Mutating a nanobody against a lipocalin-like protein

The target is a lipocalin-like domain-containing protein from Flavobacteriaceae: MNSKRQILKLSLLISMFSLFTACSSDDSKTQNNINYETKILGTWNLISHISSNSITETRTTIVEIGSDYNYTIEFTNNPKFINTNGNYNVNIKETNNQNQTINFNEVINSNANQQEGFHIGEWSINNGKLITRVYDIEPNEPGSYELTTEIVELTDNRLVLKTNNSASSSNNYTVTGNTTLIYER

The starting nanobody, numbered sequentially along its chain, is: QVQLQESGGGLVQAGGSLRLSCAASGRTKGIYEMGWFRQAPGKEREFVATVRRRSGSIVYADFVKGRFTLSRDNAKNMVYLQMNSLKPEDTAVYYCGALVLKSKFNFTNLKTYWGQGTQVTVSS

Here is the predicted structure of the unmutated complex.
């Protein structure tokens, strides 16, 4: 393989990669968004809530495990809203920097008057990811905030959502972790 | 929106004591964690002691070494920092801070609110 053939091989590889990435990505993303927007519609039953988070500065860990699921999420079209209904329990296990552990339970409870849960508000799909948006949070803040969630699996009867919880506040407060929600129907 | 108001700072000789107070008002239901931070001249703001609103779990920075005690009054949305055996290196502006989750269990939408700060000066 001489240097001219080697340069041609590399150039072809880069060109083919660029072509496949540009063409395939754009077409695939658009088709995947449309397919996901169709498949996600309707009502899903929550069957798993698992979260693990760490706070670097305090060396604290927080583990959340759901149970007693009687909770649904509905993705509507025109408009694209999320409706949640029902309840489930979340056991929270906090371990502090002295390895002391505290366990307690919280209840997620949704009805027509109060929407609770990890995903609420408006939804859309962009680049194969679920975007949710909540409006009117505070009078003196922007009118909305967004959450981007990876769609790990979406079939006719199974929906797996994973959100990276990484966040940093100014003044040395850093959270890392993720939340995985599994729905079926 | 959460408002925080500190009090209790001042000048004290080394070995002395001070008690800081912080009152939270506004939309306090979303407070996940509340407590004290400090910033000395030319340094970054650093964690001192915090309490988890729901569980009551308290975390102290390593440098506290038992000299400071955090307590709370949930009914009044108050946290207190009892500072004993004060050293000149404890001199700083002490800020009350509240970490608020904008949606339940979701750390990707957190906001930190700060008070105006209260000066603590420890003379040698």
């Amino acid at each position: 393989m001489n240097s001219k053939r080697q340069i041609l091989k590399l150039s072809l590889l880069i060109s083919m990669f660029s072509l496949f990435t540009a063409c395939s990505s754009d077409d695939s993303k658009t088709q995947n968004n449309i397919n996901y927007e169709t498949k996600i519609l309707g009502t899903w039953n929550l069957i798993s809530h698992i979260s693990s988070n760490s706070i670097t500065e305090t060396r604290t860990t927080i583990v959340e495990i759901g149970s007693d699921y009687n909770y649904t999420i509905e993705f509507t079209n025109n408009p694209k809203f999320i409706n949640t209904n029902g309840n489930y329990n979340v056991n929270i296990k906090e371990t502090n920097n002295q390895n002391q552990t505290i366990n307690f339970n919280e209840v997620i409870n949704s009805n027509a008057n109060q929407q609770e849960g990890f995903h609420i508000g408006e939804w859309s799909i962009n680049n194969g990811k679920l975007i949710t948006r909540v409006y009117d949070i505070e009078p003196n803040e922007p009118g909305s905030y967004e959450l981007t969630t990876e769609i790990v699996e979406l079939t006719d009867n199974r929906l797996v959502l994973k959100t990276n919880n990484s966040a940093s506040s100014s003044n040395n407060y850093t959270v890392t972790g993720n939340t995985t929600l599994i729905y079926e129907r | 929106q959460v408002q925080l108001q500190e009090s209790g700072g001042g000048l004290v000789q080394a070995g002395g004591s001070l008690r800081l107070s912080c009152a939270a008002s506004g939309r306090t239901k979303g407070i996940y964690e509340m407590g004290w931070f400090r910033q000395a001249p030319g340094k970054e703001r650093e964690f001192v002691a915090t309490v988890r609103r729901r569980s009551g779990s308290i975390v102290y920075a390593d440098f506290v070494k038992g000299r400071f005690t955090l307590s709370r009054d949930n009914a009044k949305n108050m946290v207190y920092l009892q500072m004993n055996s004060l050293k000149p290196e404890d001199t700083a502006v002490y800020y009350c801070g509240a970490l608020v989750l904008k949606s339940k269990f979701n750390f990707t939408n957190l906001k930190t609110y700060w008070g105006q700060g209260t000066q603590v000066t420890v003379s040698s």

All structures and binding outcomes here come from computation, not measurement.

The first candidate, S55N in CDR2, is predicted to bind less well than the starting design, our initial reference. Serine hydrogen-bonds to target E94 and rests against target F104, whereas asparagine only grazes them. The longer side chain probably cannot reproduce that geometry.

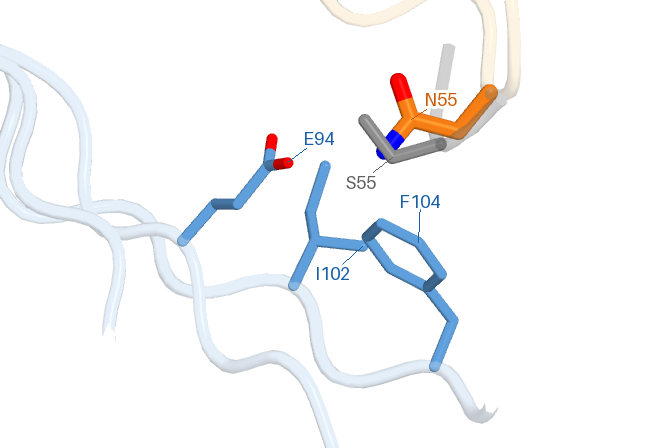
S55N beside target E94, I102 and F104, with the old side chain gray, the new one orange and target residues blue. Only one of the repeated predictions is pictured each time, with dashes for its possible hydrogen bonds; only those that persist from model to model count as bonds in the text.

Against the reference, Y32P, T108N and N109S together leave predicted binding about the same. In CDR1, the tyrosine hardly reaches the target, so proline has little to lose. In CDR3, N108 adds hydrogen bonds to target N165 and the S166 backbone, and S109 stays on target Y145. The extra bonds bring no net gain, and the reference stands.

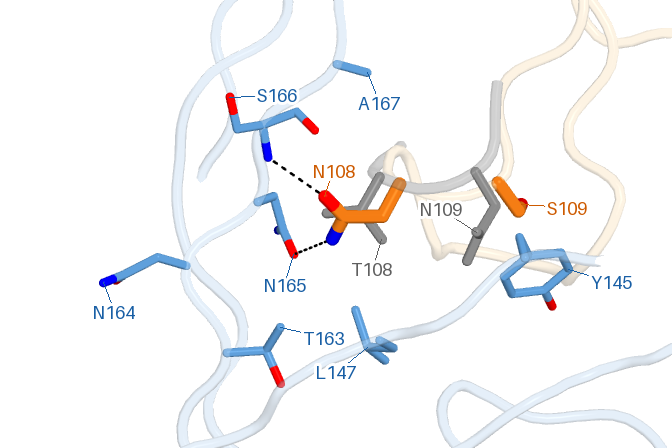
T108N and N109S near target Y145, L147, N165 and S166.

For F105L in CDR3, the prediction is that binding improves. Phenylalanine lies against target V90, I92, E106, I108 and E64; leucine keeps all but E64. A smaller hydrophobe may fill this largely greasy patch without crowding that carboxylate. This becomes the reference.

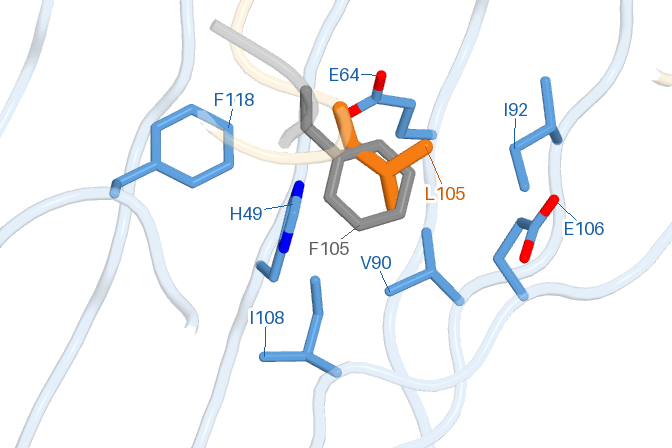
F105L among target E64, V90, I92, E106 and I108.

Introduced at the same position, L105T is a large predicted setback. Threonine touches target E64 and V90 but loses I92, E106 and I108. It is presumably too short and polar to cover the patch, so leucine stays.

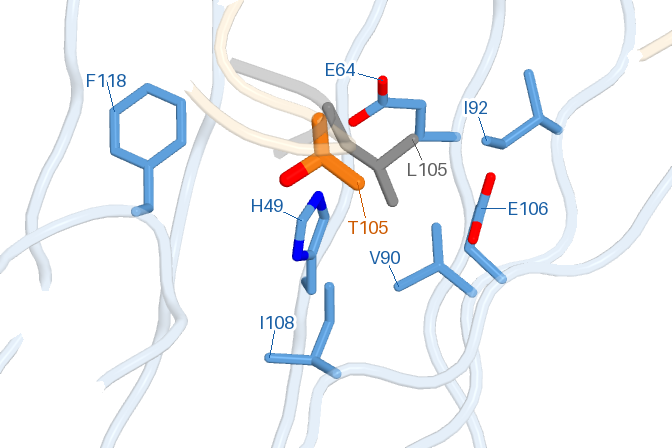
L105T among target E64, V90, I92, E106 and I108.

Benchmarked against the reference, the candidate with E33P, R54N and T108Q is predicted to bind far less well. It has no reliable pose, so its contacts cannot be read. The mutations remove E33's hydrogen bond to target Y173 and R54's salt bridge to target E106, and enlarge the residue facing target N165. Any of these could be responsible.

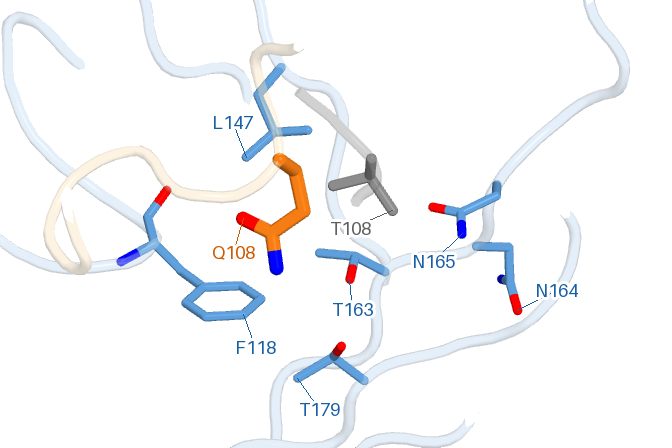
T108Q, laid onto the earlier design's pose, near target T163, N164 and N165.

R27I, R52L and V59P together are predicted to make a poorer binder. In CDR1, I27 gives up the salt bridge to target E138. In CDR2, L52 still touches target E94 but loses the salt bridge to it and the hydrogen bond to target T60, while P59 trades target N97 for T58. Losing charge pairs on an acidic surface is a plausible cost.

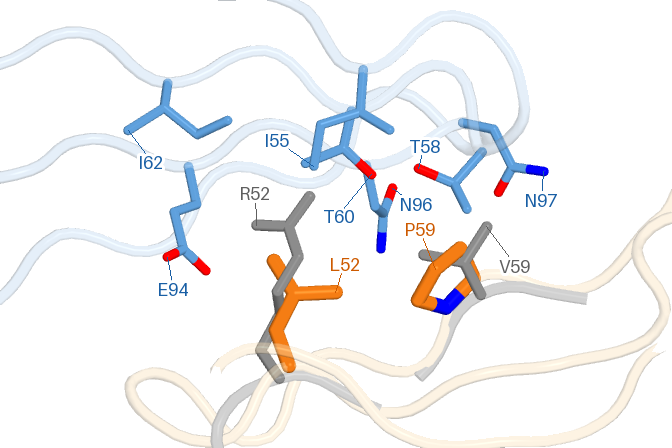
R52L and V59P near target T58, T60, E94 and N97.

With R52Q, K104T and T108V, predicted binding deteriorates sharply. Q52 loses the bonds to target T60 and E94, and T104 in CDR3 loses those to target E116 and the V107 backbone. V108 sits against target L147 and N165. The binder's L105 also slips off target E106 and I108, suggesting that the disturbance spreads along the loop.

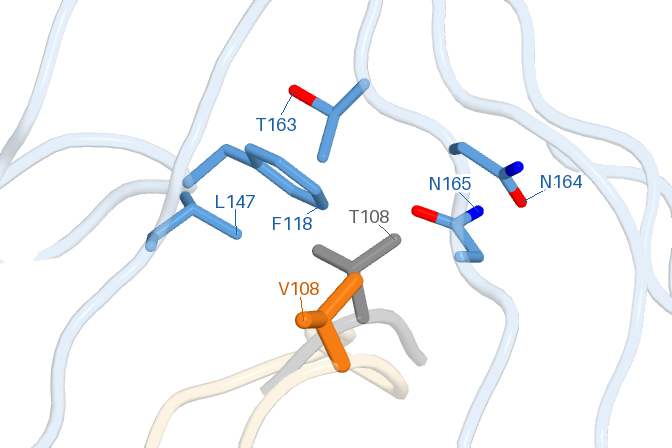
T108V near target L147, T163, N164 and N165.

Introduced together, L105F, F107W and T108S are a predicted setback. F105 adds target H49 and E64 to its neighbours. W107 keeps the phenylalanine's contacts with target N53, I62 and V175 and hydrogen-bonds to E64, while S108 bonds to target N165 and the N164 backbone. More contact is not necessarily a better fit, and phenylalanine at 105 has already fared worse than leucine.

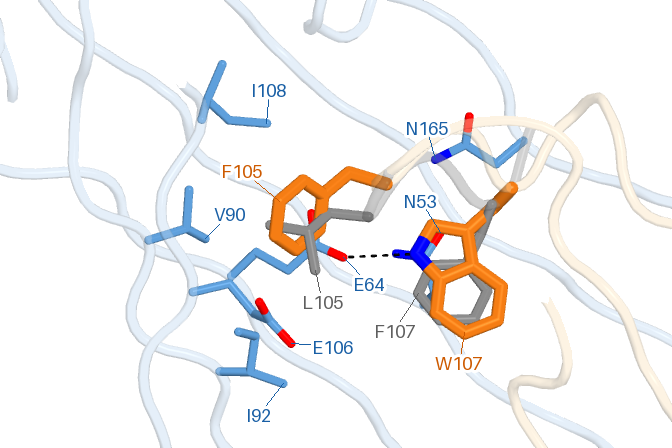
L105F and F107W near target N53, E64, V90, I92 and I108.

Compared with the reference, T108G is predicted to bind better. Threonine leans on target T163, N164 and N165; glycine replaces that packing with a backbone hydrogen bond to N165. Removing the side chain probably lets the main chain settle against the target strand. This is the new reference.

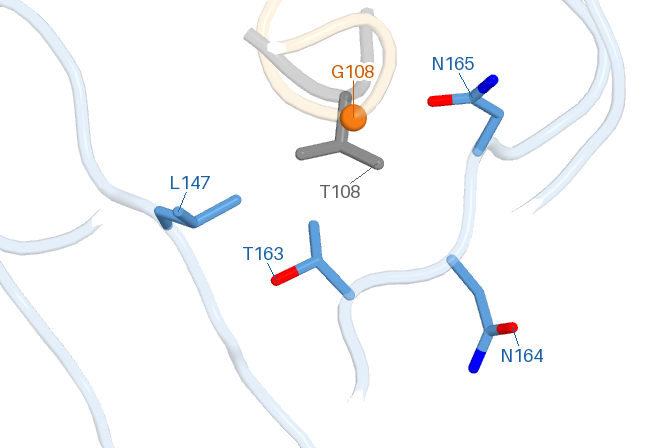
T108G beside target L147, T163, N164 and N165.

R52F, L105F and F107W are expected to leave a poorer binder. F52 exchanges arginine's polar bonds for packing on target T60, I62 and E94, and the larger CDR3 rings again reach target E64. Elsewhere, the binder's E33 loses its hydrogen bond to target Y173, and R54 its bond to the target N105 backbone. The mutations cannot be judged separately here.

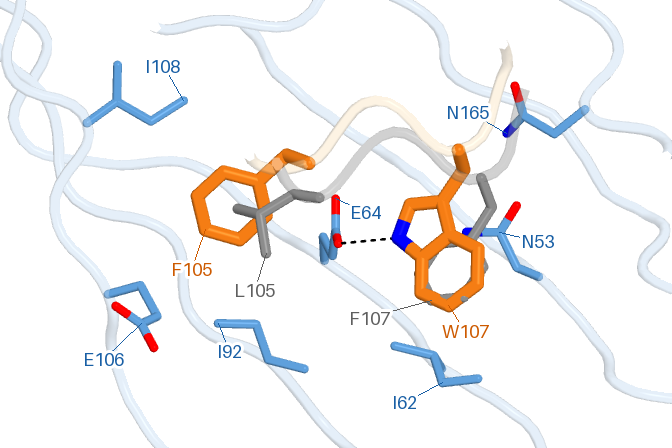
L105F and F107W near target N53, I62, E64, I92 and I108.

For L105F, F107W and T112I, predicted binding again deteriorates. I112 in CDR3 rests on target Y173 just as threonine does, while F105 and W107 spread onto target E64 as before. This aromatic pair has now lost ground with different partners, which makes it the likely liability, perhaps through crowding.

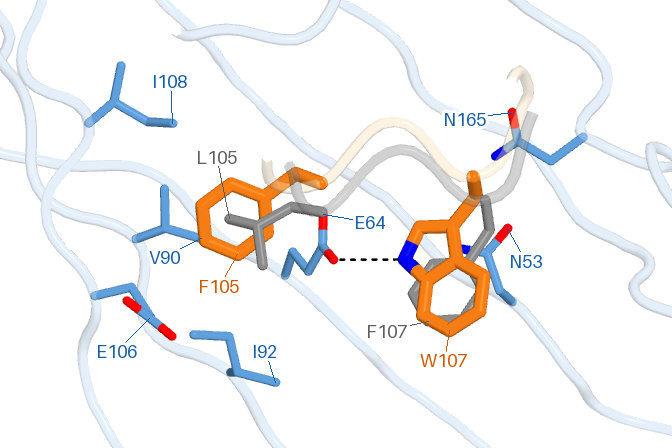
F107W and L105F near target N53, E64, V90, I92 and N165.

On its own, K104E is a severe predicted setback. Lysine forms salt bridges with target E106 and E116 and hydrogen-bonds to the target V107 backbone. Glutamate keeps only the packing on target I108 and puts a negative charge beside E106. Attraction turning into repulsion is the natural explanation.

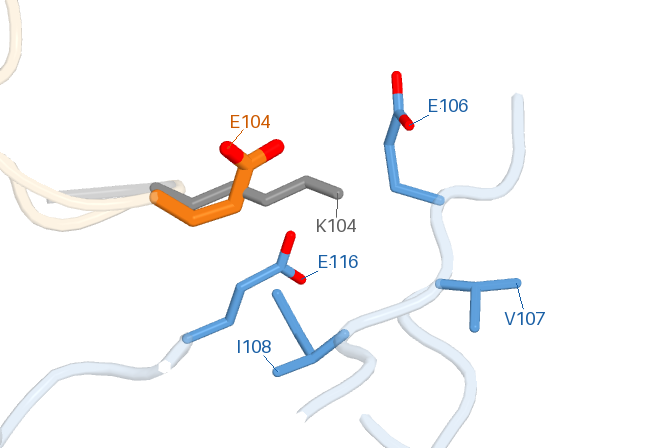
K104E among target E106, V107, I108 and E116.

Benchmarked against the reference, R54T, K102M and G108S together give weaker predicted binding. T54 still touches target F104 but loses the bonds to target E106 and the N105 backbone. M102 stays on target Y145 without the backbone hydrogen bond. S108 adds bonds to target T163 and N165, which apparently do not compensate.

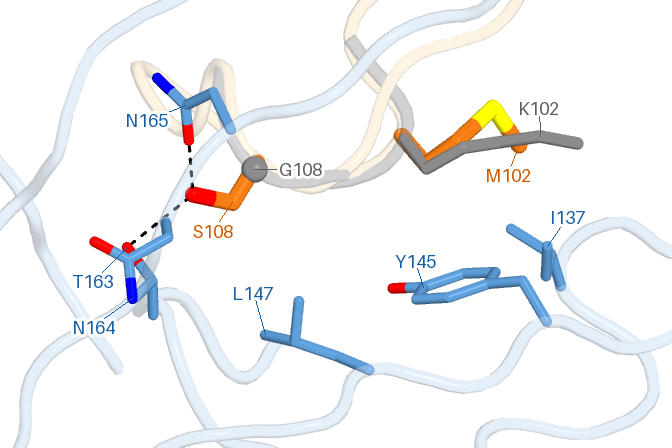
G108S and K102M near target Y145, L147, T163 and N165.

E33A, G108A and L110V are predicted to make a much poorer binder. A33 lets go of target Y173, A108 keeps the backbone bond to target N165, and V110 in CDR3 shifts from target V175 to S168. CDR2 also loses hydrogen bonds to target T60 and E94. I suspect the loss at E33, though it is not tested alone.

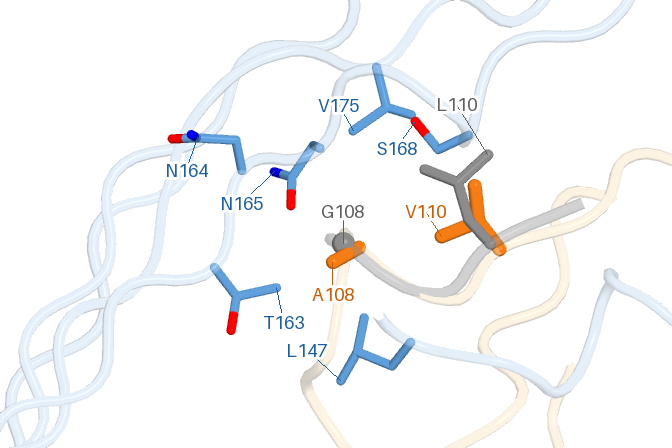
G108A and L110V near target N165, S168 and V175.

With R52F, S103Q and T112I, predicted binding improves. F52 gives up arginine's polar bonds but lies across target I55, T60, I62 and E94. In CDR3, where serine only skims target G117 and F118, Q103 is long enough to hydrogen-bond to their backbone. I112 adds target S170 to its contact with Y173. The credit belongs to the set, which is carried forward as the reference.

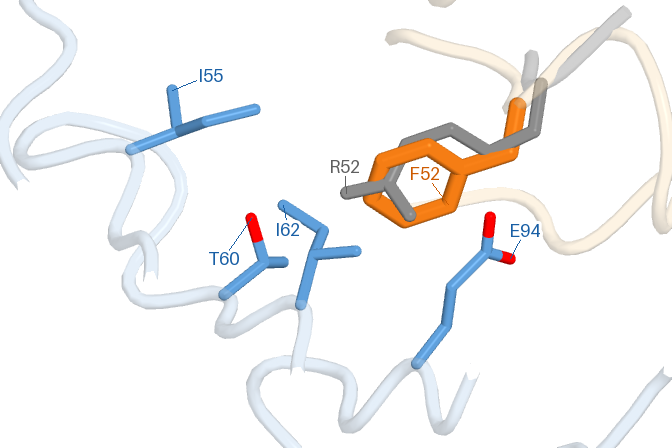
R52F against target I55, T60, I62 and E94.

Introduced into this binder, Y32L, R54I and F107E are a large predicted setback. L32 loses the hydrogen bond tyrosine now makes to target E94, and I54 loses the salt bridge to target E106. E107 leaves target N53, I62 and V175 for Y145, plausibly because a charge suits that partly hydrophobic site poorly. The whole pose shifts, bringing the binder's E33 near the like-charged target E94.

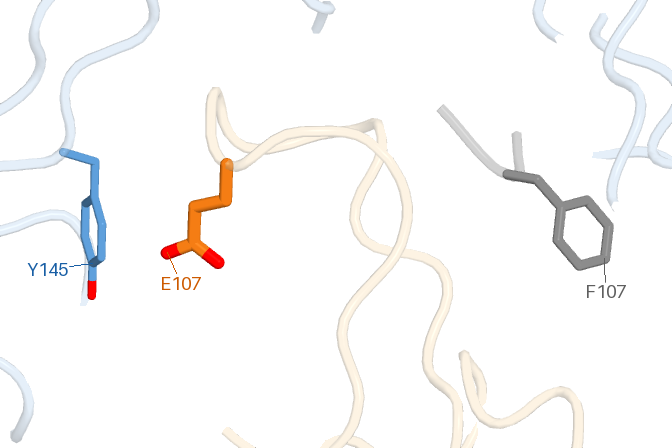
F107E and target Y145, with the old binder laid onto the new pose.

The best design carries R52F, S103Q, F105L, T108G and T112I. It has a confidently modelled interface and is predicted to bind far better than the start.

Its sequence is: QVQLQESGGGLVQAGGSLRLSCAASGRTKGIYEMGWFRQAPGKEREFVATVFRRSGSIVYADFVKGRFTLSRDNAKNMVYLQMNSLKPEDTAVYYCGALVLKQKLNFGNLKIYWGQGTQVTVSS

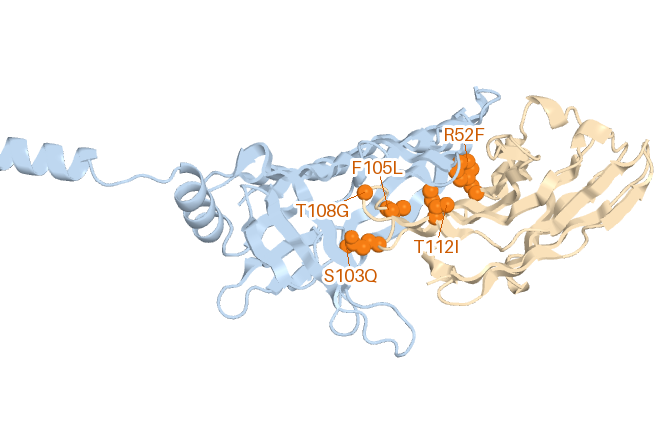
The final complex, with the target pale blue, the binder pale orange and side chains that differ from the start as orange spheres.

For this target, the predictions favor a closely fitted CDR3. The clearest preferences, each from a single mutation, are leucine at 105 against target V90, I92 and I108, glycine at 108 beside target N165, and lysine rather than glutamate at 104 between target E106 and E116. In CDR2, serine at 55 suits target E94 better than asparagine does.

Evidence from combined mutations is less direct. It favors keeping the binder's E33 on target Y173, R54 on target E106 and F107 on target I62 and V175. It also supports, as a group, phenylalanine at 52 over target I55 and I62, glutamine at 103 reaching the target backbone, and isoleucine at 112 against target Y173.

The predictions argue against negative charge at 104, a small polar residue at 105, and enlarging 105 and 107 together. Extra hydrogen bonds or contacts count for little unless the rest of the interface still fits.